# Nanobody variants against an archaeal polymerase beta nucleotidyltransferase domain-containing protein

The target is a polymerase beta nucleotidyltransferase domain-containing protein from Archaea.

Target sequence: MNKEKIEQDLEFLKSDEKVLSILVFGSTVKGNTNEKSDIDICIVAPEKKPWKVLKKIYSNVNTEKKNYDVHTFEELSLRLKHRVMENHTPIWIRNKRKLEEYFYKYRKLWQDQAKARGVA

Starting nanobody, numbered sequentially rather than by an antibody scheme: QVQLQESGGGLVQPGGSLRLSCAASGFFFSDYGMYWVRQAPEKGLEWVSTIRLPDGTTYYKDSVKGRFTVSRDNAKNTLYLQMNSLKPEDAAQYYCARASFSGRGFGYRGQGTQVTVSS

Computed backbone of the complex, before any changes:
Amino acid sequence: MNKEKIEQDLEFLKSDEKVLSILVFGSTVKGNTNEKSDIDICIVAPEKKPWKVLKKIYSNVNTEKKNYDVHTFEELSLRLKHRVMENHTPIWIRNKRKLEEYFYKYRKLWQDQAKARGVA
Amino acid sequence: QVQLQESGGGLVQPGGSLRLSCAASGFFFSDYGMYWVRQAPEKGLEWVSTIRLPDGTTYYKDSVKGRFTVSRDNAKNTLYLQMNSLKPEDAAQYYCARASFSGRGFGYRGQGTQVTVSS
Repeated sequence: MNKEKIEQDLEFLKSDEKVLSILVFGSTVKGNTNEKSDIDICIVAPEKKPWKVLKKIYSNVNTEKKNYDVHTFEELSLRLKHRVMENHTPIWIRNKRKLEEYFYKYRKLWQDQAKARGVA
Repeated sequence: QVQLQESGGGLVQPGGSLRLSCAASGFFFSDYGMYWVRQAPEKGLEWVSTIRLPDGTTYYKDSVKGRFTVSRDNAKNTLYLQMNSLKPEDAAQYYCARASFSGRGFGYRGQGTQVTVSS
């Protein structure tokens, strides 16, 4: 995985104050998969409508050529949100404290649901 | 592989109603938000509606707010669009899409379903 290339390709997102972070997740984070599969990218933008985030990326990046699979954190299930929070490579973070405060809400929600299922 | 099949289109009079369905397979449907988009002749793809996770919050293009309702049934892997008070400008080929950009943007779709509104 080339973090610098991904960051360069998504540089335009840094000028949007509503974008909080750019993360890579999934098998790419583990780094032990073989040939080129899609690079799972997660954009965290709590105050931006998800289709506007995706539209901006679609307008600025040839995701097909780059093999990027771009997601917004806000549109993921709680299960996938938890997976992203626990196992990702940060490409860029606007404000680490704000990101951790935002993630804390979903970590607590995940923990509360785990207690309800009897998974201690 | 991701597969999406749209159905429920047809011909209706202005003011009529239709319910579109989108059957999903090849991925964990309940893990993703879903989109409805449409394409009229000689126009590009236009976003219509979104249902997002985890809370199922819905968003609509302004011109369809109050007339269209997006919903999903995760047990059936099916996305729905209830369209009421249809107008001639709603006539288009309608597609559902998974909320991710892989390959062709909103390219995970079937043939779509045609909605025609005429008096």

All structures and effects on binding described here are computed predictions, not laboratory measurements.

## L53P

With L53P, in the binder's CDR2, predicted affinity increases greatly. Leu53 rests against target Leu76 and Ser77, and proline keeps both while also reaching Glu75. Elsewhere, binder Val37 and Phe101 pick up target Trp51. The compact ring probably fits this target loop more closely and may stiffen CDR2. This candidate becomes the reference, the design on which further mutations are made and judged.

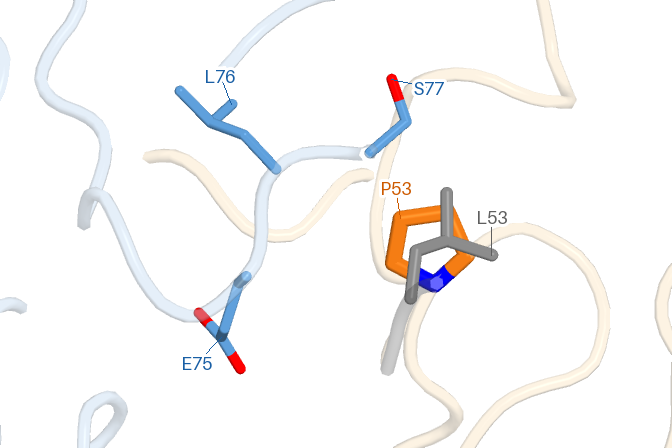
L53P beside target Glu75, Leu76 and Ser77, with the old side chain in gray, the new one in orange and target residues in blue. Only one of the repeated predictions is pictured each time, with dashes for its possible hydrogen bonds; some don't hold up in repeat predictions, and the text doesn't count them.

## F28V/D31S

The CDR1 pair F28V/D31S scores far below the reference and is dropped. Binder Phe28 has no consistent contact, but Asp31 hydrogen-bonds to target Ser77, lies against Leu80 and forms a salt bridge with Arg79. The candidate cannot be placed reliably on the target. Losing the aspartate's charge is the likelier cause, although the pair does not separate the two mutations.

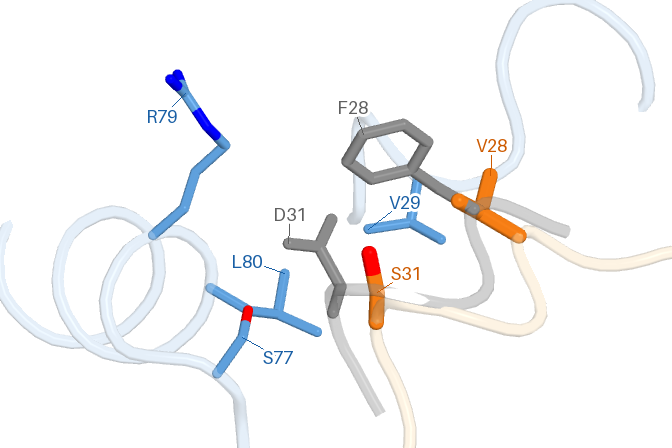
F28V/D31S, shown with target Ser77, Arg79 and Leu80.

## S100G/F101L

S100G/F101L, in CDR3, gives a poorer predicted binder, so the reference stands. Binder Ser100 hydrogen-bonds to target Asp69 and touches His71, whereas glycine offers a backbone hydrogen bond to Val70. Leu101 gives up the phenylalanine's own bond to Val70 and its packing against target Trp51, Leu54 and Tyr58, making a backbone hydrogen bond to Tyr58 instead. Binder Gly33 also loses target Glu75. New packing by binder Tyr59 and Phe106 apparently does not compensate, and either mutation could be responsible.

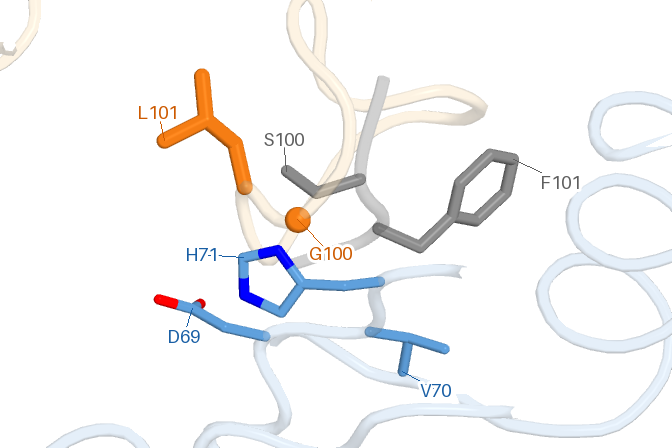
S100G/F101L near target Asp69, Val70 and His71, with the old binder overlaid on the new pose.

## S102R

The modelled interaction gets weaker with S102R, and serine stays. In CDR3, Ser102 sits against target Asp69 and bonds through its backbone to Thr63. Arginine instead makes a salt bridge with target Asp38 and a hydrogen bond to Asn67, while binder Gly103 takes over the Thr63 bond. These contacts look favorable and do not readily explain the decline.

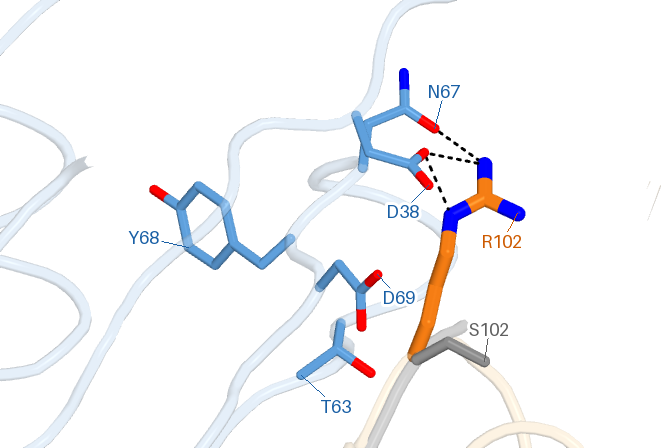
S102R among target Asp38, Thr63, Asn67 and Asp69.

## T50Y/R52D

T50Y/R52D, in CDR2, is expected to reduce affinity sharply and is not kept. Binder Thr50 and Arg52 only graze target Glu75, with the arginine also near Glu74 and Pro50. The candidate has no dependable binding mode. An aspartate could be repelled by the glutamates, a tyrosine could be too bulky, or both could matter.

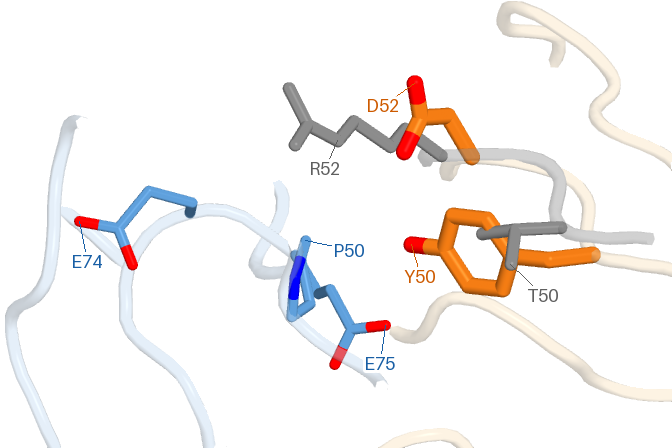
T50Y/R52D facing target Pro50, Glu74 and Glu75.

## S100E

After S100E, predicted affinity decreases steeply, and the reference is unchanged. Binder Ser100 hydrogen-bonds to target Asp69 and lies against His71; with glutamate there, the arrangement of the complex becomes uncertain. A longer, negatively charged side chain plausibly both crowds the site and repels Asp69.

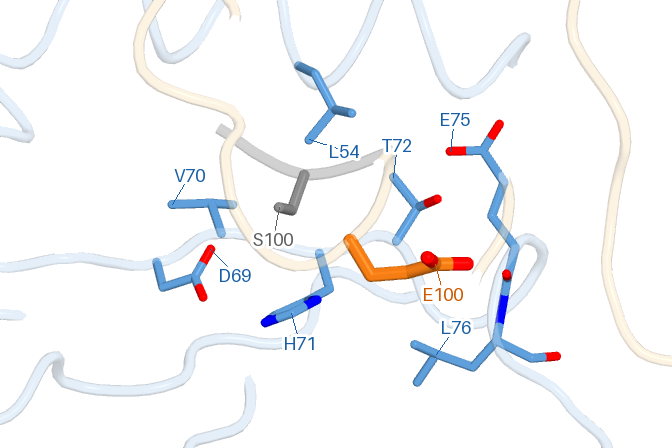
S100E overlaid on the earlier pose, near target Asp69, Val70, His71 and Glu75.

## G105P

The G105P candidate is a much poorer predicted binder and is set aside. Glycine and proline alike only brush target Tyr58, so direct contact explains little. Further away, binder Tyr32 loses target His71 and Leu76, and binder Val37 loses Trp51. Proline may forbid a CDR3 backbone shape that glycine allows, shifting how the nanobody sits.

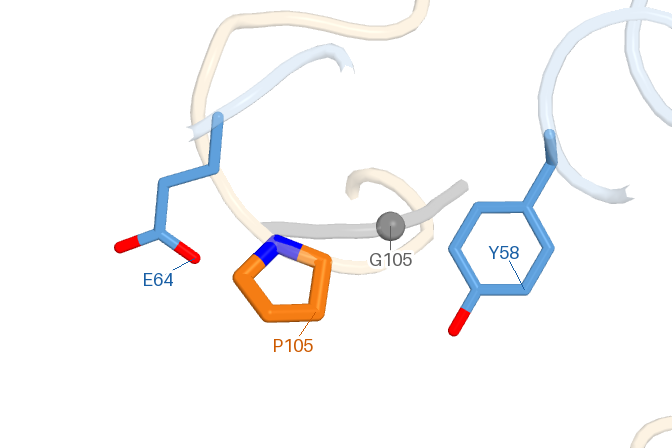
G105P, shown with target Tyr58 and Glu64.

## A99F

A99F makes the modelled interaction much weaker, so alanine is retained. The methyl group of Ala99, in CDR3, fits against target Glu75, and the phenylalanine version yields no trustworthy complex. The simplest reading is that there is no room for an aromatic ring.

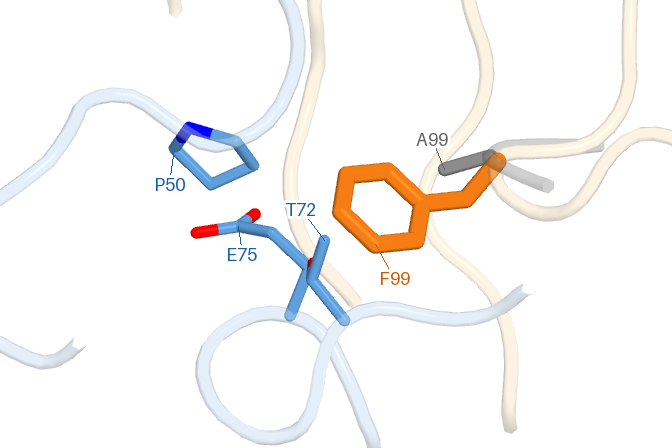
A99F beside target Pro50, Thr72 and Glu75.

## F101R

F101R scores far below the reference and goes no further. Binder Phe101 covers target Trp51, Leu54 and Tyr58, while its backbone pairs with Val70. With arginine, no reliable placement emerges. A charged group is probably a poor match for this largely hydrophobic helical surface.

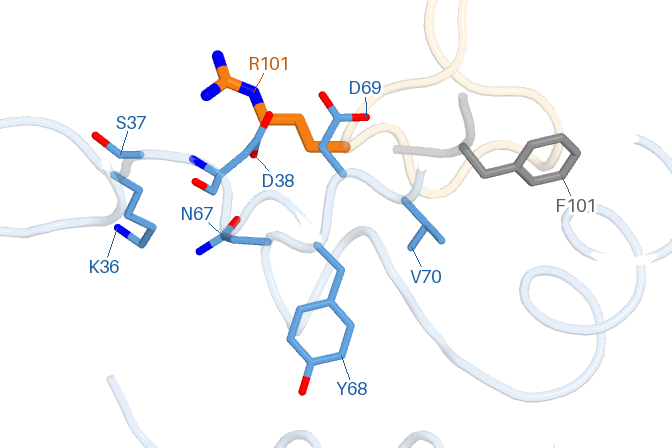
F101R overlaid on the earlier pose, with target Asp38, Asn67, Tyr68, Asp69 and Val70.

## P53H

Predicted affinity decreases greatly with P53H, and proline remains. Binder Pro53 nestles against target Glu75, Leu76 and Ser77, whereas the histidine candidate is too uncertainly positioned to assign contacts. Histidine is larger, more polar and lacks proline's backbone constraint, any of which could spoil the fit.

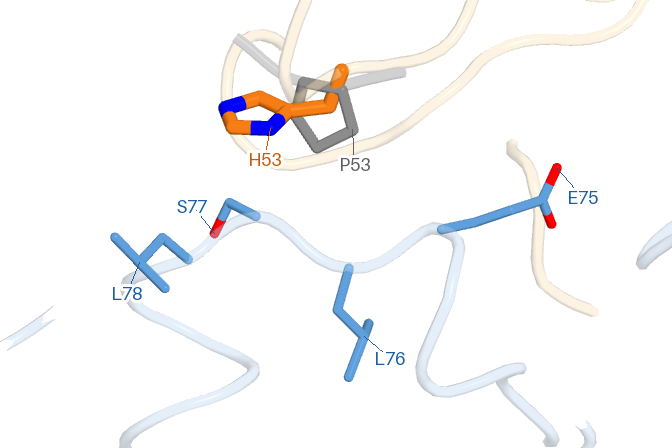
P53H next to target Glu75, Leu76, Ser77 and Leu78.

## P53Y/F101E

The combination P53Y/F101E is expected to reduce affinity severely and is discarded. It replaces both the binder proline against the target's Glu75–Ser77 loop and the phenylalanine on the Trp51–Tyr58 helix, leaving no well-defined complex. Bulk at 53 and charge at 101 echo P53H and F101R, but their shares in this result are unknown.

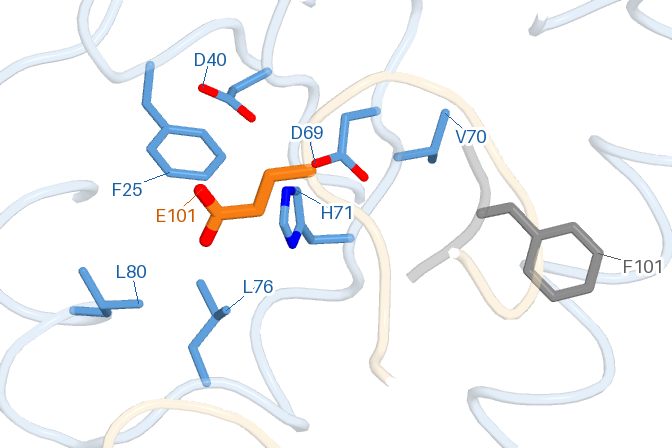
F101E overlaid on the earlier pose, with target Asp69, Val70 and His71.

## P54D/G103H

With P54D/G103H, the modelled interaction gets stronger. In CDR2, Pro54 has no lasting contact, whereas Asp54 meets target Ser77 and hydrogen-bonds to the backbone of Leu78. That residue begins a helix, where exposed backbone amides often suit a carboxylate. In CDR3, Gly103 only skims target Thr63, Glu64 and Tyr68, while histidine settles against Glu64. Binder Phe101 loses target Trp51 along the way. Neither mutation can take sole credit, and both join L53P in the new reference.

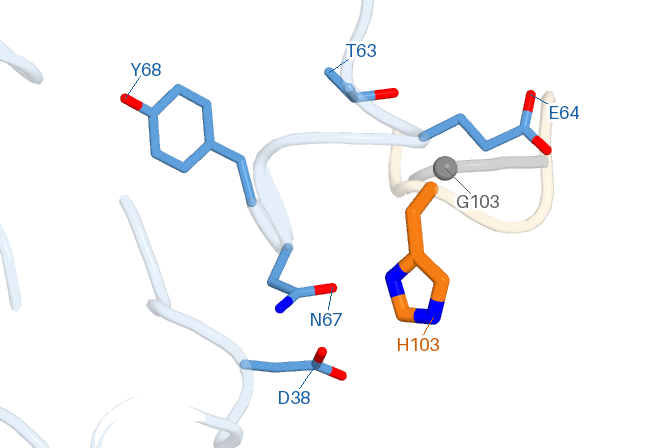
G103H among target Asp38, Thr63, Glu64 and Tyr68.

## F101V

F101V gives a better predicted binder and is carried into the reference. At this stage, binder Phe101 contacts target Tyr58 and Thr63. Valine keeps these and the backbone bond to Val70, and adds target Leu54 and Ile57. Binder Phe106 also gains target Leu54, and binder Arg52 gains Glu75. The short, branched side chain seems to seat more snugly against the helix than the ring does.

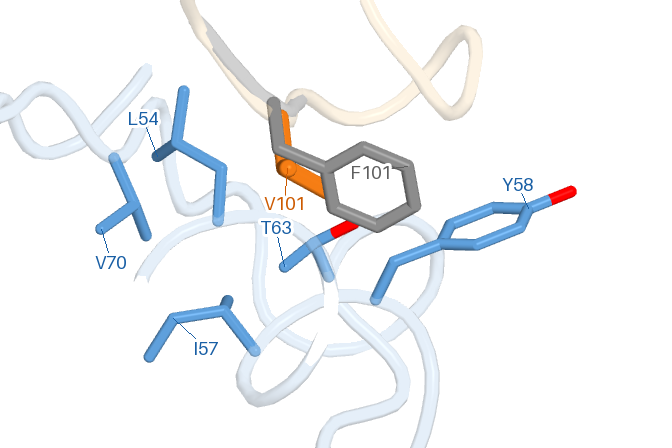
F101V against target Leu54, Ile57, Tyr58, Thr63 and Val70.

## T50L/D54N

The CDR2 pair T50L/D54N scores far below the updated reference and is rejected. Binder Leu50 makes more contact than threonine, reaching target Trp51 and Glu75, but binder Phe106 loses Trp51. Asn54 stays against target Ser77 without the aspartate's hydrogen bond to Leu78. The cost could come from that missing bond, from leucine disturbing the packing around Trp51, or from both.

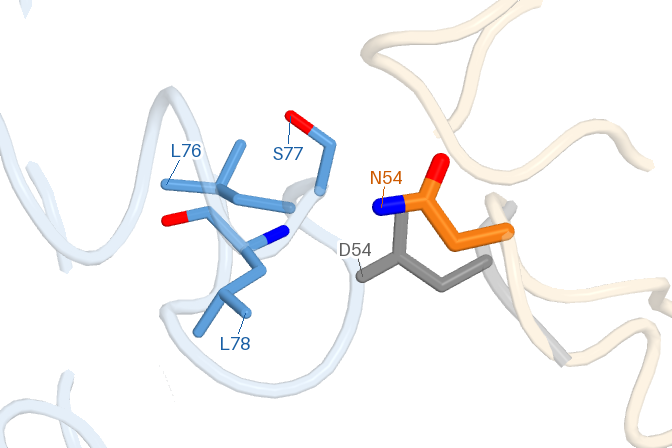
D54N beside target Leu76, Ser77 and Leu78.

## G33K/V101Y

For G33K/V101Y, predicted affinity decreases drastically, and neither mutation is kept. In the reference, Gly33 of CDR1 pairs backbone to backbone with target Glu75, and binder Val101 lies against the helix. The candidate finds no convincing orientation. Lysine may obstruct the close approach that glycine permits, though the larger tyrosine could contribute too.

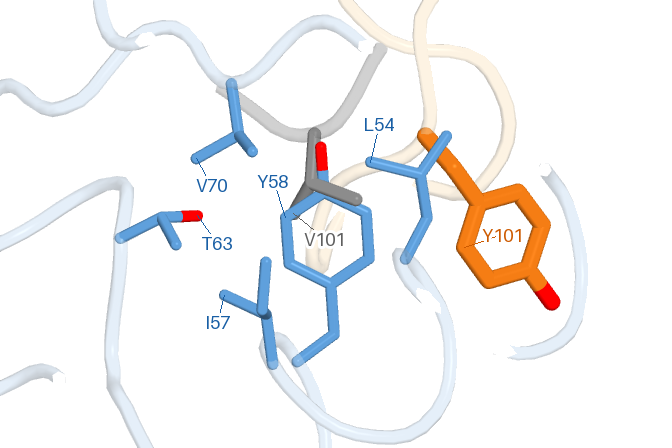
V101Y from the double mutant, with target Leu54, Ile57, Tyr58, Thr63 and Val70.

## V101Y

On its own, V101Y is a poorer predicted binder, so valine stays. Tyrosine preserves contact with target Ile57, Tyr58 and Thr63 and the backbone bond to Val70, but loses Leu54, again suggesting that a ring fits less well than valine. The decline is milder than for G33K/V101Y, implying that Lys33 adds a penalty in that pair.

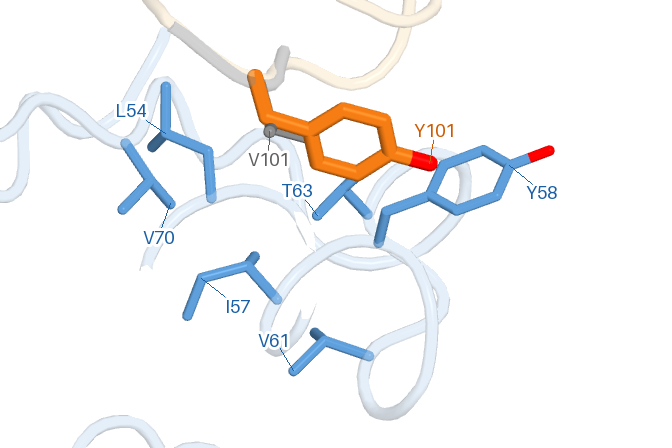
V101Y alone, with target Leu54, Ile57, Tyr58, Val61 and Thr63.

## H103S

H103S leaves predicted affinity essentially unchanged, and the reference keeps histidine. Binder His103 now hydrogen-bonds to target Asp38 and leans on Glu64. Serine also bonds to Asp38, and trades the Glu64 packing for a backbone hydrogen bond with target Tyr68. The exchange appears to be roughly even.

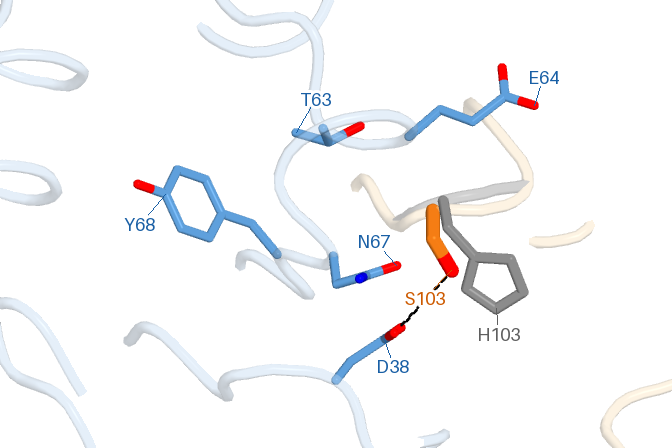
H103S near target Asp38, Glu64 and Tyr68.

## D31K

The modelled interaction gets far weaker with D31K, which is not adopted. Binder Asp31 hydrogen-bonds to target Ser77 and pairs with Arg79; lysine loses these contacts and brings a positive charge close to target Arg79 and Arg83. Binder Tyr32 also lets go of target Leu76, and binder Gly33 and Pro53 lose Glu75. Repulsion likely loosens this whole side of the interface.

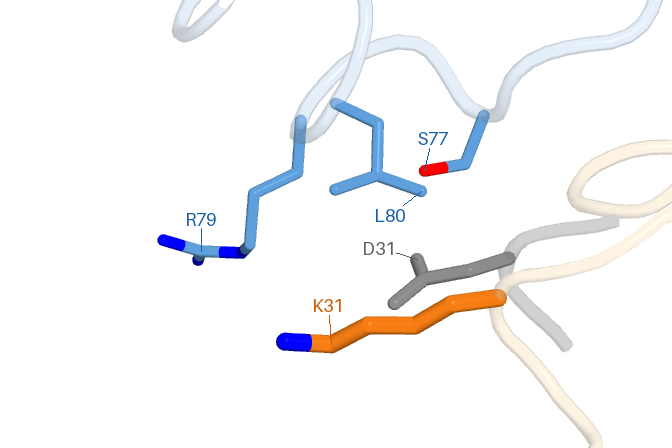
D31K facing target Ser77, Arg79 and Leu80.

## L53P/P54D/F101V/G103H

The best design of the series carries L53P/P54D/F101V/G103H. It is a far better predicted binder than the starting nanobody, and its interface is modelled with confidence.

Final sequence: QVQLQESGGGLVQPGGSLRLSCAASGFFFSDYGMYWVRQAPEKGLEWVSTIRPDDGTTYYKDSVKGRFTVSRDNAKNTLYLQMNSLKPEDAAQYYCARASVSHRGFGYRGQGTQVTVSS

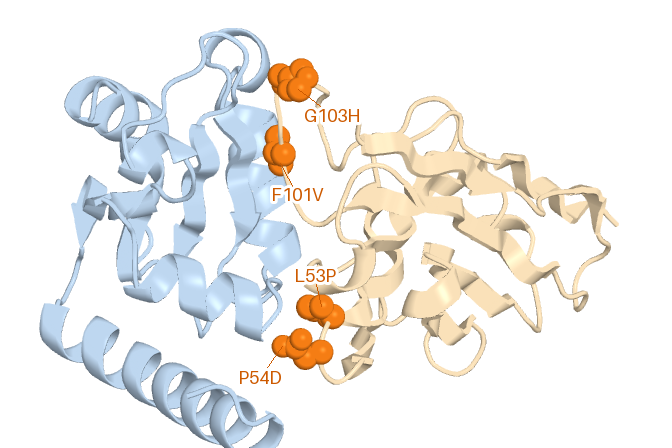
The whole final complex, with the target in pale blue, the binder in pale orange and the side chains changed by L53P/P54D/F101V/G103H as orange spheres.

## What this target wants from a binder

Along the target's Glu75–Leu80 stretch, the predictions favor a close fit and well-placed negative charge. Binder Asp31 engages target Ser77 and Arg79, binder Gly33 bonds to the Glu75 backbone, and proline at 53 is preferred to leucine or histidine. Aspartate at 54 reaches the target's Leu78 backbone, although its support comes only from paired mutations.

On the target's Trp51–Tyr58 helix, they favor a compact hydrophobic residue at binder position 101, where valine outranks phenylalanine and tyrosine while keeping the backbone bond to target Val70. Nearby, around target Asp69, they prefer small residues in CDR3: Ala99, Ser100 and Ser102. Position 103 accepts histidine or serine, each hydrogen-bonding to target Asp38. The binder's aromatic Tyr32, Tyr35, Trp47 and Phe106, and the salt bridge from its Arg98 to target Asp69, also support the modelled interface, but no candidate varies them.

The predictions argue against positive charge at binder position 31, arginine at 101 or 102, glutamate at 100, bulk at 99 and probably at 33, and proline at 105. Larger residues at 50 appear only in unfavorable pairs, so keeping Thr50, together with Arg52, is the cautious choice.